The binder covers a mostly helical surface on a helix-turn-helix domain-containing protein from Desulfovibrionaceae. One part of that surface is rich in lysine and arginine, and another presents phenylalanines among charged neighbours. The binder is an antibody Fv, numbered sequentially along each chain. All structures and binding outcomes here were computed, and none was measured.

Target sequence: MSNSLEKIGSKIRKVRTSNNLSQQRMAELAGISYKYLGEIERGQVNLSVEILLKISNALHVDPSEILAKENTEQDNLFRAKFLLSELSEQDIKRAIDLLEVLKKHS

Starting design: VH: QVQLQESGPGLVKPSQTLSLTCSFSGFSFNTYATAIGWIRQPSGKGLEWLAHILVDDETDYNPSLKSRLTISKDTSKNQVSLKITSVTAADTAVYFCARLFIMLLLFLSWGQGTLVTVSS VL: DIQMTQSTSSLSASVGDRVTITCRASQSDNDKVNWYQQKPGKAVKLLIYWNEYLMSGVPSRFSGSGSGTDYTLTISSLQQEDFATYFCQQADGLPLTFGQGTKLEIK

At the start, heavy-chain CDR-H3 laid hydrophobic side chains against target Phe78 and Phe82, while CDR-H2 carboxylates paired with target Arg13 and Arg16. The light chain reached target Asn3, Lys14 and the stretch from Lys69 to Phe82.

## Trial 1: heavy-chain Tyr32→His

The likely effect of heavy-chain Tyr32→His was that binding got neither stronger nor weaker. The CDR-H1 tyrosine had rested against target Thr17, Asn20, Leu21 and Ser22. Histidine kept all but Thr17 and preserved the backbone hydrogen bond to Asn20, so a smaller ring seemed sufficient. The starting design remained the running best.

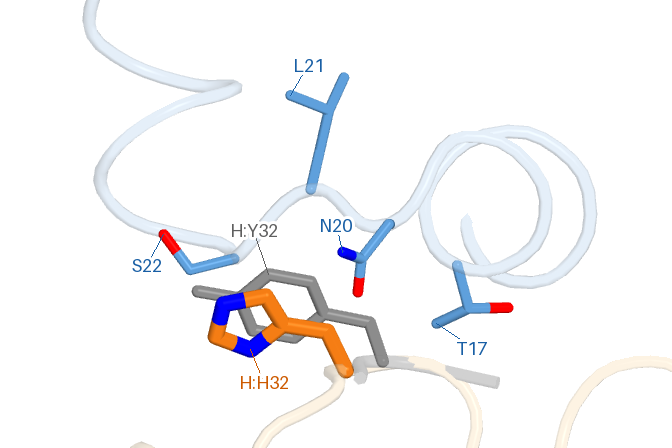
Heavy-chain Tyr32→His beside target Thr17, Asn20, Leu21 and Ser22, with the old side chain gray, the new one orange and target residues blue. Only one of the repeated predictions is pictured each time, with dashes for its possible hydrogen bonds; the discussion ignores those that don't recur across predictions.

## Trial 2: heavy-chain Arg99→His

Carrying heavy-chain Arg99→His, the Fv was predicted to bind far more weakly than the running best. This CDR-H3 arginine had formed a salt bridge with target Glu86. Histidine is shorter and mostly neutral, so it probably could not keep that pairing, although the variant's placement was too uncertain to tell. Arginine stayed.

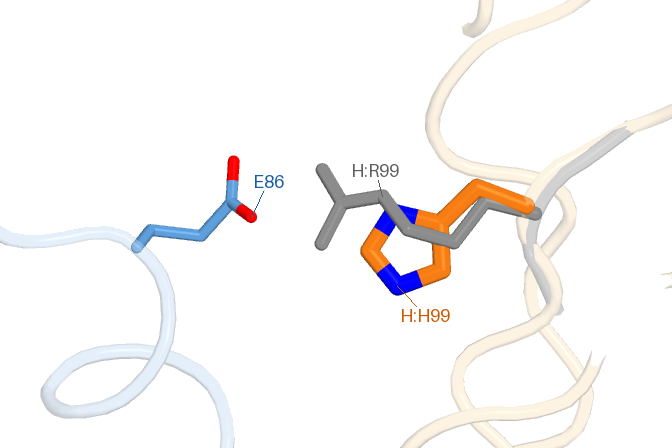
Heavy-chain Arg99→His near target Glu86, with the variant overlaid on the earlier design's pose.

## Trial 3: heavy-chain Met103→Pro

In this model, heavy-chain Met103→Pro appeared to leave the Fv better at binding the target. Methionine had touched target Ser18, Phe78 and Lys81, whereas proline sat against Thr17 and Ser18. Heavy-chain Asp56 gained a hydrogen bond to the target Gln23 backbone, while a few contacts elsewhere lapsed. Proline restricts the backbone and may have steadied CDR-H3 in a useful shape. This became the running best.

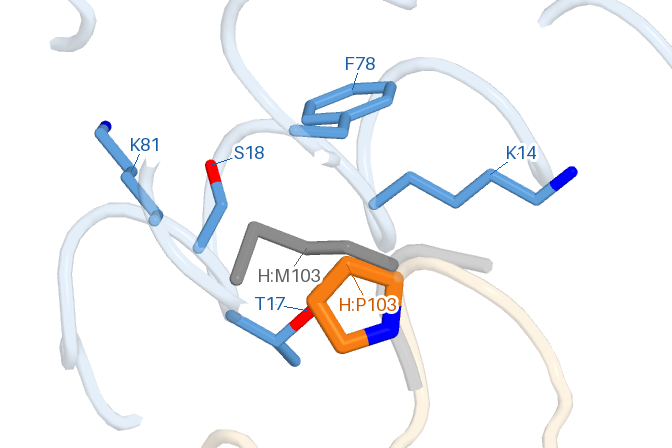
Heavy-chain Met103→Pro among target Lys14, Thr17, Ser18, Phe78 and Lys81.

## Trial 4: heavy-chain Ala33→Asp and His52→Gln

The prediction for heavy-chain Ala33→Asp with His52→Gln placed the pair above the running best. In CDR-H1, alanine had only grazed target Thr17 and Asn20, and aspartate settled against Thr17. In CDR-H2, histidine had made no lasting contact, and glutamine just brushed target Arg13. An extra carboxylate may suit this basic region, but neither swap was tested alone. Both were carried forward.

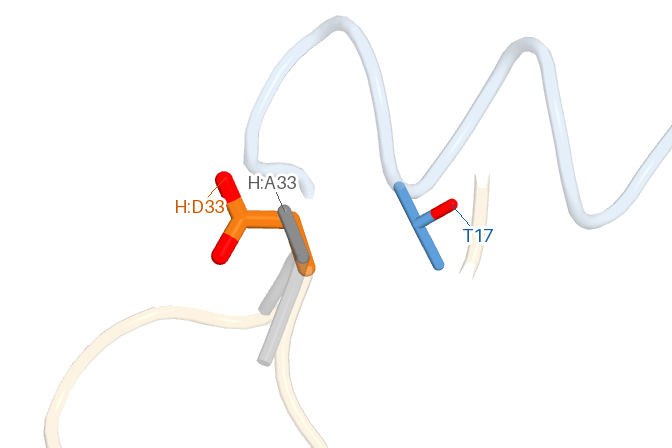
Heavy-chain Ala33→Asp beside target Thr17.

## Trial 5: heavy-chain Ile102→Leu

Given heavy-chain Ile102→Leu, the model expected essentially unaltered binding. Both isomers leaned on target Thr17 from CDR-H3, suggesting that the position of the branch mattered little. Isoleucine was kept.

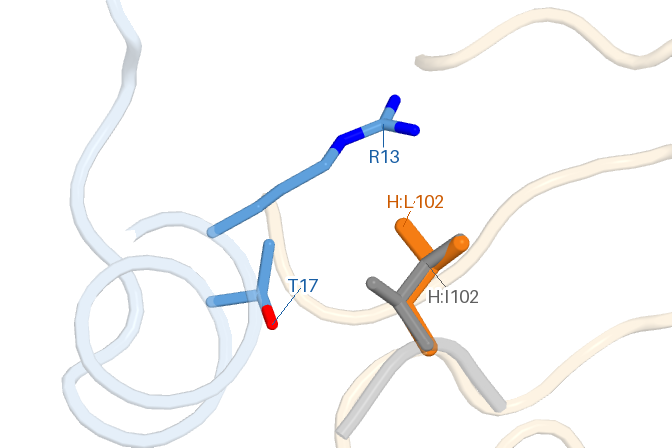
Heavy-chain Ile102→Leu with target Arg13 and Thr17.

## Trial 6: light-chain Asp31→Ile and Gly93→Ser

The predicted effect of light-chain Asp31→Ile with Gly93→Ser was stronger binding. The CDR-L1 aspartate had no consistent partner, and isoleucine only skimmed target Lys7. In CDR-L3, glycine had scarcely reached target Ser10, while serine lay against Glu6 and Lys7.

Elsewhere, light-chain Asp1 and Gln27 gained hydrogen bonds to target Glu6 and Lys7 respectively, and light-chain Asp29 met target Lys69. The light chain may have seated more closely on the target's first helix, though the credit could not be divided. Both swaps joined the running best.

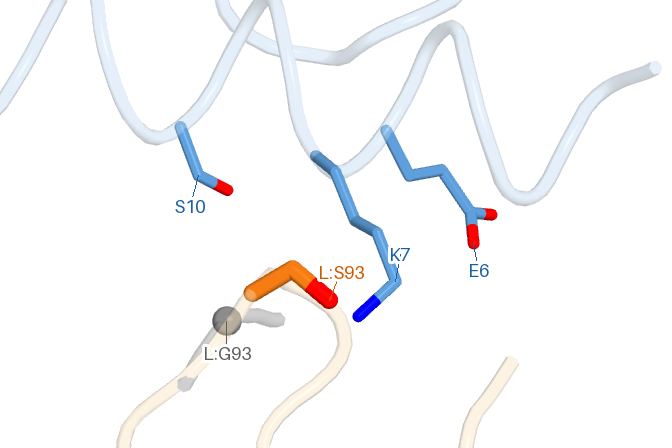
Light-chain Gly93→Ser beside target Glu6, Lys7 and Ser10.

## Trial 7: heavy-chain Leu104→Phe and light-chain Tyr53→Thr

Carrying heavy-chain Leu104→Phe and light-chain Tyr53→Thr, the Fv was modelled as a much weaker binder than the running best. Phenylalanine kept leucine's contacts with target Phe78 and Phe82 and added Arg79. The CDR-L2 tyrosine had lain against that arginine, but threonine hardly reached it, and light-chain Tyr49 lost its packing there too.

Losing the tyrosine rings' grip on the arginine could explain the drop, as could crowding by phenylalanine. A new salt bridge from light-chain Asp29 to target Lys7 did not compensate, and both swaps were dropped.

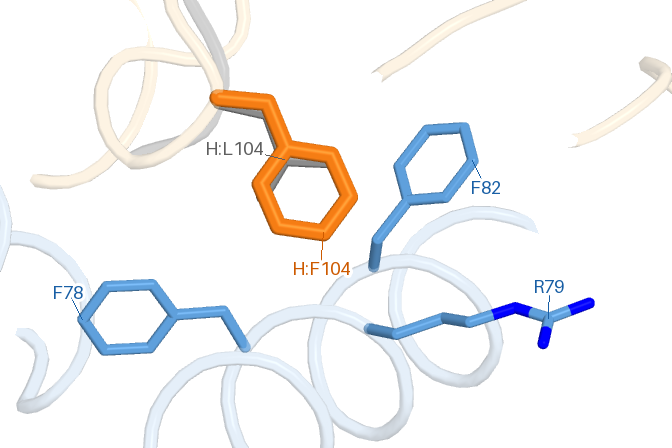
Heavy-chain Leu104→Phe among target Phe78, Arg79 and Phe82.

## Trial 8: heavy-chain Asp56→Leu and light-chain Ser93→Gly

In this model, heavy-chain Asp56→Leu with light-chain Ser93→Gly appeared to leave the Fv far worse at binding. The CDR-H2 aspartate had brushed target Ser22, Gln23 and Tyr34, and leucine brushed only Ser22. Glycine gave up serine's packing against target Glu6 and Lys7, and light-chain Asp92 lost its salt bridge to Lys7.

New contacts included a salt bridge from heavy-chain Asp33 to target Lys81. A looser CDR-L3, a greasy leucine in polar surroundings, or both may have outweighed them. Neither swap was kept.

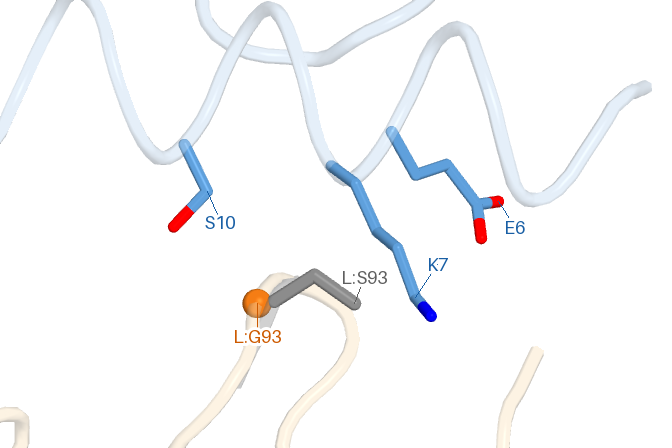
Light-chain Ser93→Gly beside target Glu6, Lys7 and Ser10.

## Trial 9: heavy-chain Leu104→Met

The calculation placed heavy-chain Leu104→Met about level with the running best. Methionine retained target Phe78 and Phe82 and added Arg79, as phenylalanine had. A flexible hydrophobic chain seemed acceptable, but reaching the arginine brought no evident benefit. Leucine stayed.

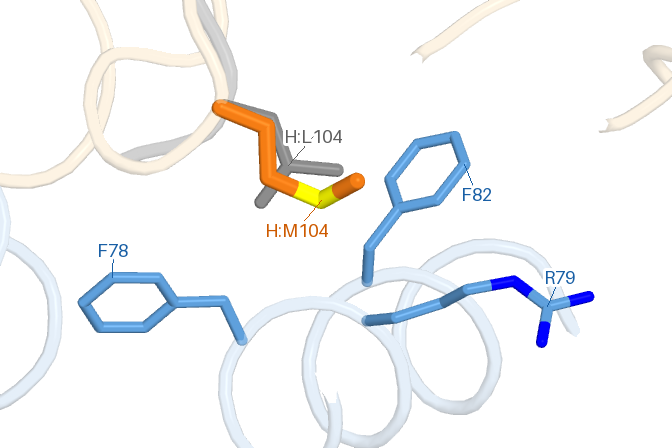
Heavy-chain Leu104→Met among target Phe78, Arg79 and Phe82.

## Trial 10: heavy-chain Phe101→Val

Given heavy-chain Phe101→Val, binding was expected to stay much the same. Valine still met target Phe82, so an aromatic ring appeared unnecessary at this CDR-H3 position. Heavy-chain Pro103 shifted from target Thr17 to Phe78, and light-chain Met55 lost touch with Phe82. The running best was unchanged.

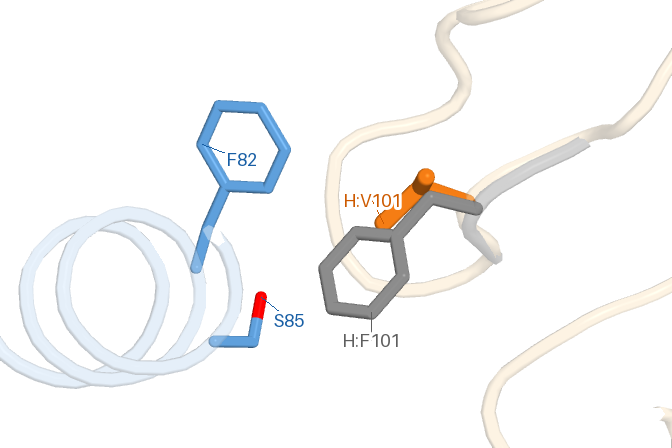
Heavy-chain Phe101→Val with target Phe82 and Ser85.

## Trial 11: heavy-chain Asp56→Glu

The computed effect of heavy-chain Asp56→Glu was neither stronger nor weaker binding. Where aspartate had made glancing contacts, the longer glutamate formed a salt bridge with target Arg16, packed against Ser22 and Gln23, and made backbone-mediated hydrogen bonds with Gln23, Gln24 and Tyr34. However, heavy-chain Glu58 traded target Arg16 for Arg42, so the apparent gain may have been partly a reshuffling of partners. Aspartate stayed.

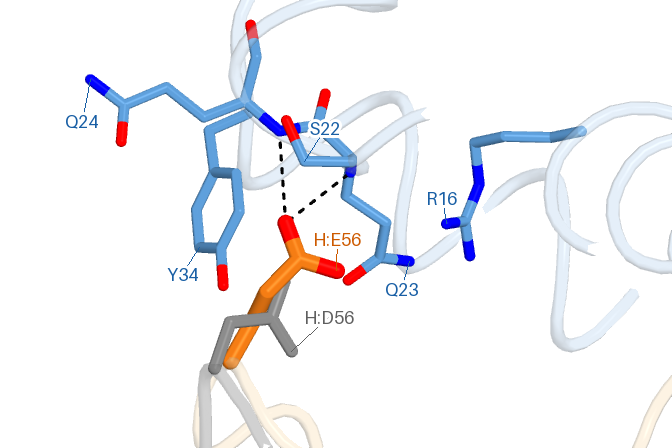
Heavy-chain Asp56→Glu among target Arg16, Ser22, Gln23, Gln24 and Tyr34.

## Trial 12: heavy-chain Leu106→Lys and light-chain Pro95→Arg

Carrying heavy-chain Leu106→Lys and light-chain Pro95→Arg, the Fv was predicted to be a far weaker binder than the running best. Leucine had pressed against target Phe82, and the CDR-L3 proline had grazed target Glu6. The variant could not be placed reliably, leaving its contacts unknown. Burying a lysine or adding positive charge near a basic surface could each have been costly. Both swaps were discarded.

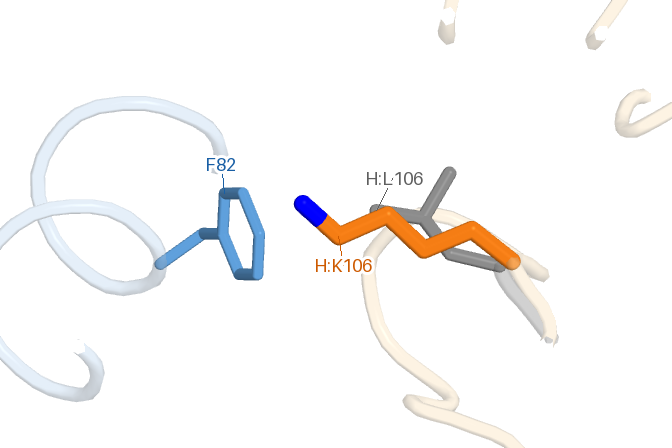
Heavy-chain Leu106→Lys near target Phe82, with the variant overlaid on the earlier design's pose.

## Trial 13: light-chain Pro95→Val

In this model, light-chain Pro95→Val appeared to leave binding no better or worse. Valine met target Glu6 more fully than proline had, and light-chain Ser93 and Leu94 gained contacts along the same helix. Light-chain Asp92 lost its salt bridge to target Lys7, and light-chain Asp1 its hydrogen bond to Glu6, perhaps cancelling the gains. Proline was retained.

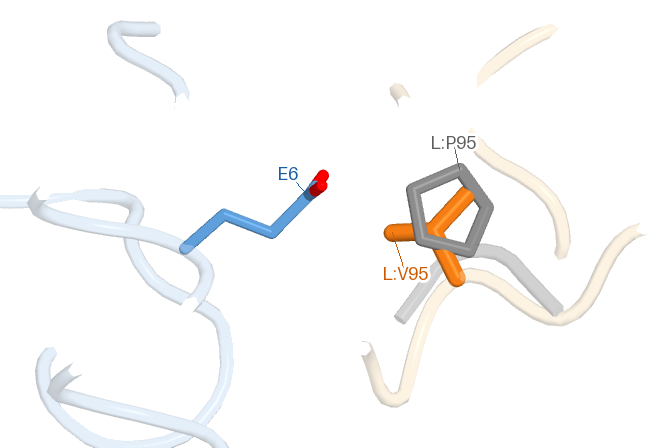
Light-chain Pro95→Val beside target Glu6.

## Trial 14: light-chain Ser93→His

The prediction put light-chain Ser93→His roughly level with the running best. Histidine lay against target Glu6 and Lys7 as serine had, suggesting room for polar side chains of different sizes. Serine stayed.

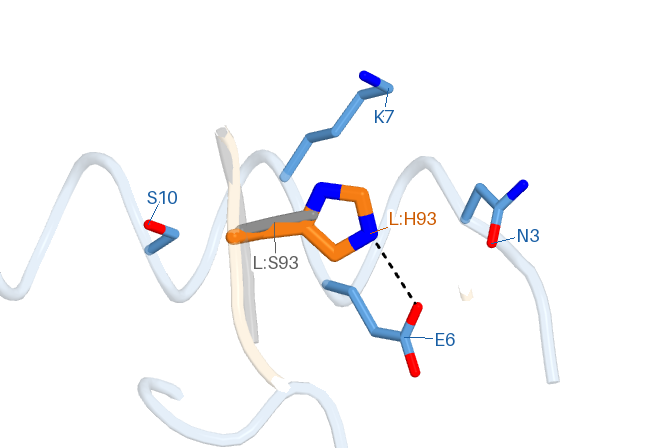
Light-chain Ser93→His with target Asn3, Glu6, Lys7 and Ser10.

## Trial 15: heavy-chain Phe101→Leu

Given heavy-chain Phe101→Leu, the model expected little change in binding. Leucine kept the contact with target Phe82, and heavy-chain Pro103 again moved from target Thr17 to Phe78. As with valine, an aliphatic side chain seemed enough. The swap was not carried forward.

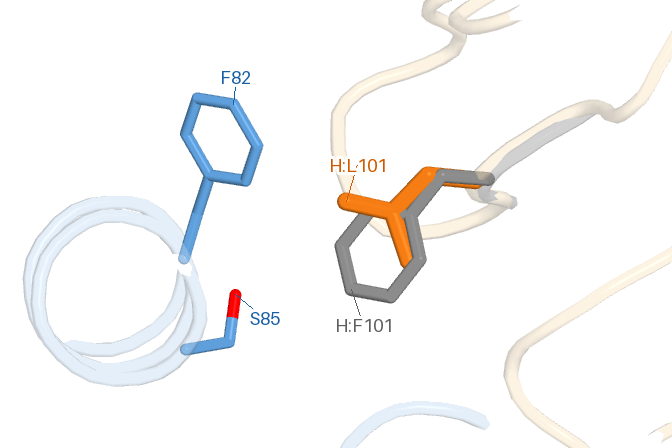
Heavy-chain Phe101→Leu with target Phe82 and Ser85.

## The overall best

The best design came from trial 6 and was predicted to bind far better than the start. It carried heavy-chain Ala33→Asp, His52→Gln and Met103→Pro, plus light-chain Asp31→Ile and Gly93→Ser, and its interface was modelled with confidence.

Final design: VH: QVQLQESGPGLVKPSQTLSLTCSFSGFSFNTYDTAIGWIRQPSGKGLEWLAQILVDDETDYNPSLKSRLTISKDTSKNQVSLKITSVTAADTAVYFCARLFIPLLLFLSWGQGTLVTVSS VL: DIQMTQSTSSLSASVGDRVTITCRASQSDNIKVNWYQQKPGKAVKLLIYWNEYLMSGVPSRFSGSGSGTDYTLTISSLQQEDFATYFCQQADSLPLTFGQGTKLEIK

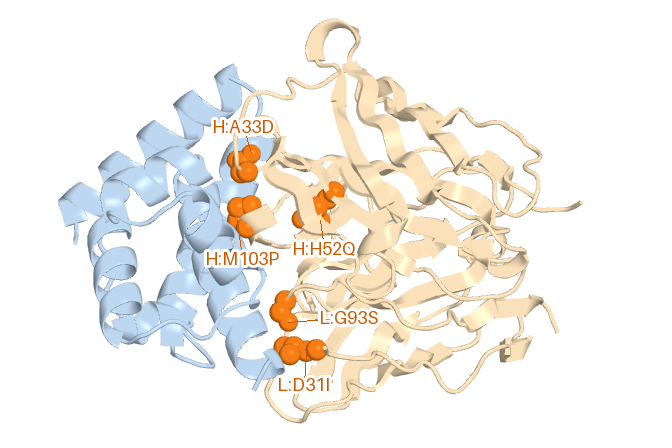
The whole final complex, with the target pale blue, the binder pale orange and side chains that differ from the start as orange spheres.

## What this target wants

The predictions favored hydrophobic cover over target Phe78 and Phe82, supplied by heavy-chain positions 101, 104, 106 and 108 with light-chain Tyr49, Trp50 and Met55. Exact shape was negotiable: heavy-chain 101 accepted valine or leucine, and 104 accepted methionine. Near target Thr17 and Ser18, they favored proline over methionine at heavy-chain 103, with either isoleucine or leucine at 102. Tyrosine or histidine at heavy-chain 32 covered the adjoining target loop.

Complementary charges surrounded that core. Heavy-chain Glu58 and Asp60 paired with target Arg16 and Arg13, and light-chain Asp29, Lys32 and Asp92 with target Lys69, Asp75 and Lys7. Serine or histidine suited light-chain 93, against target Glu6 and Lys7. Heavy-chain Asp33 and Gln52, like light-chain Ile31, were supported only as parts of pairs.

The predictions argued against histidine in place of heavy-chain Arg99, even though its salt bridge was not among the final contacts. Paired swaps also suggested caution about adding positive charge at heavy-chain 106 and light-chain 95, shrinking light-chain Tyr53 while enlarging heavy-chain Leu104, or combining leucine at heavy-chain 56 with glycine at light-chain 93. Extra contacts alone did not reliably improve predicted binding.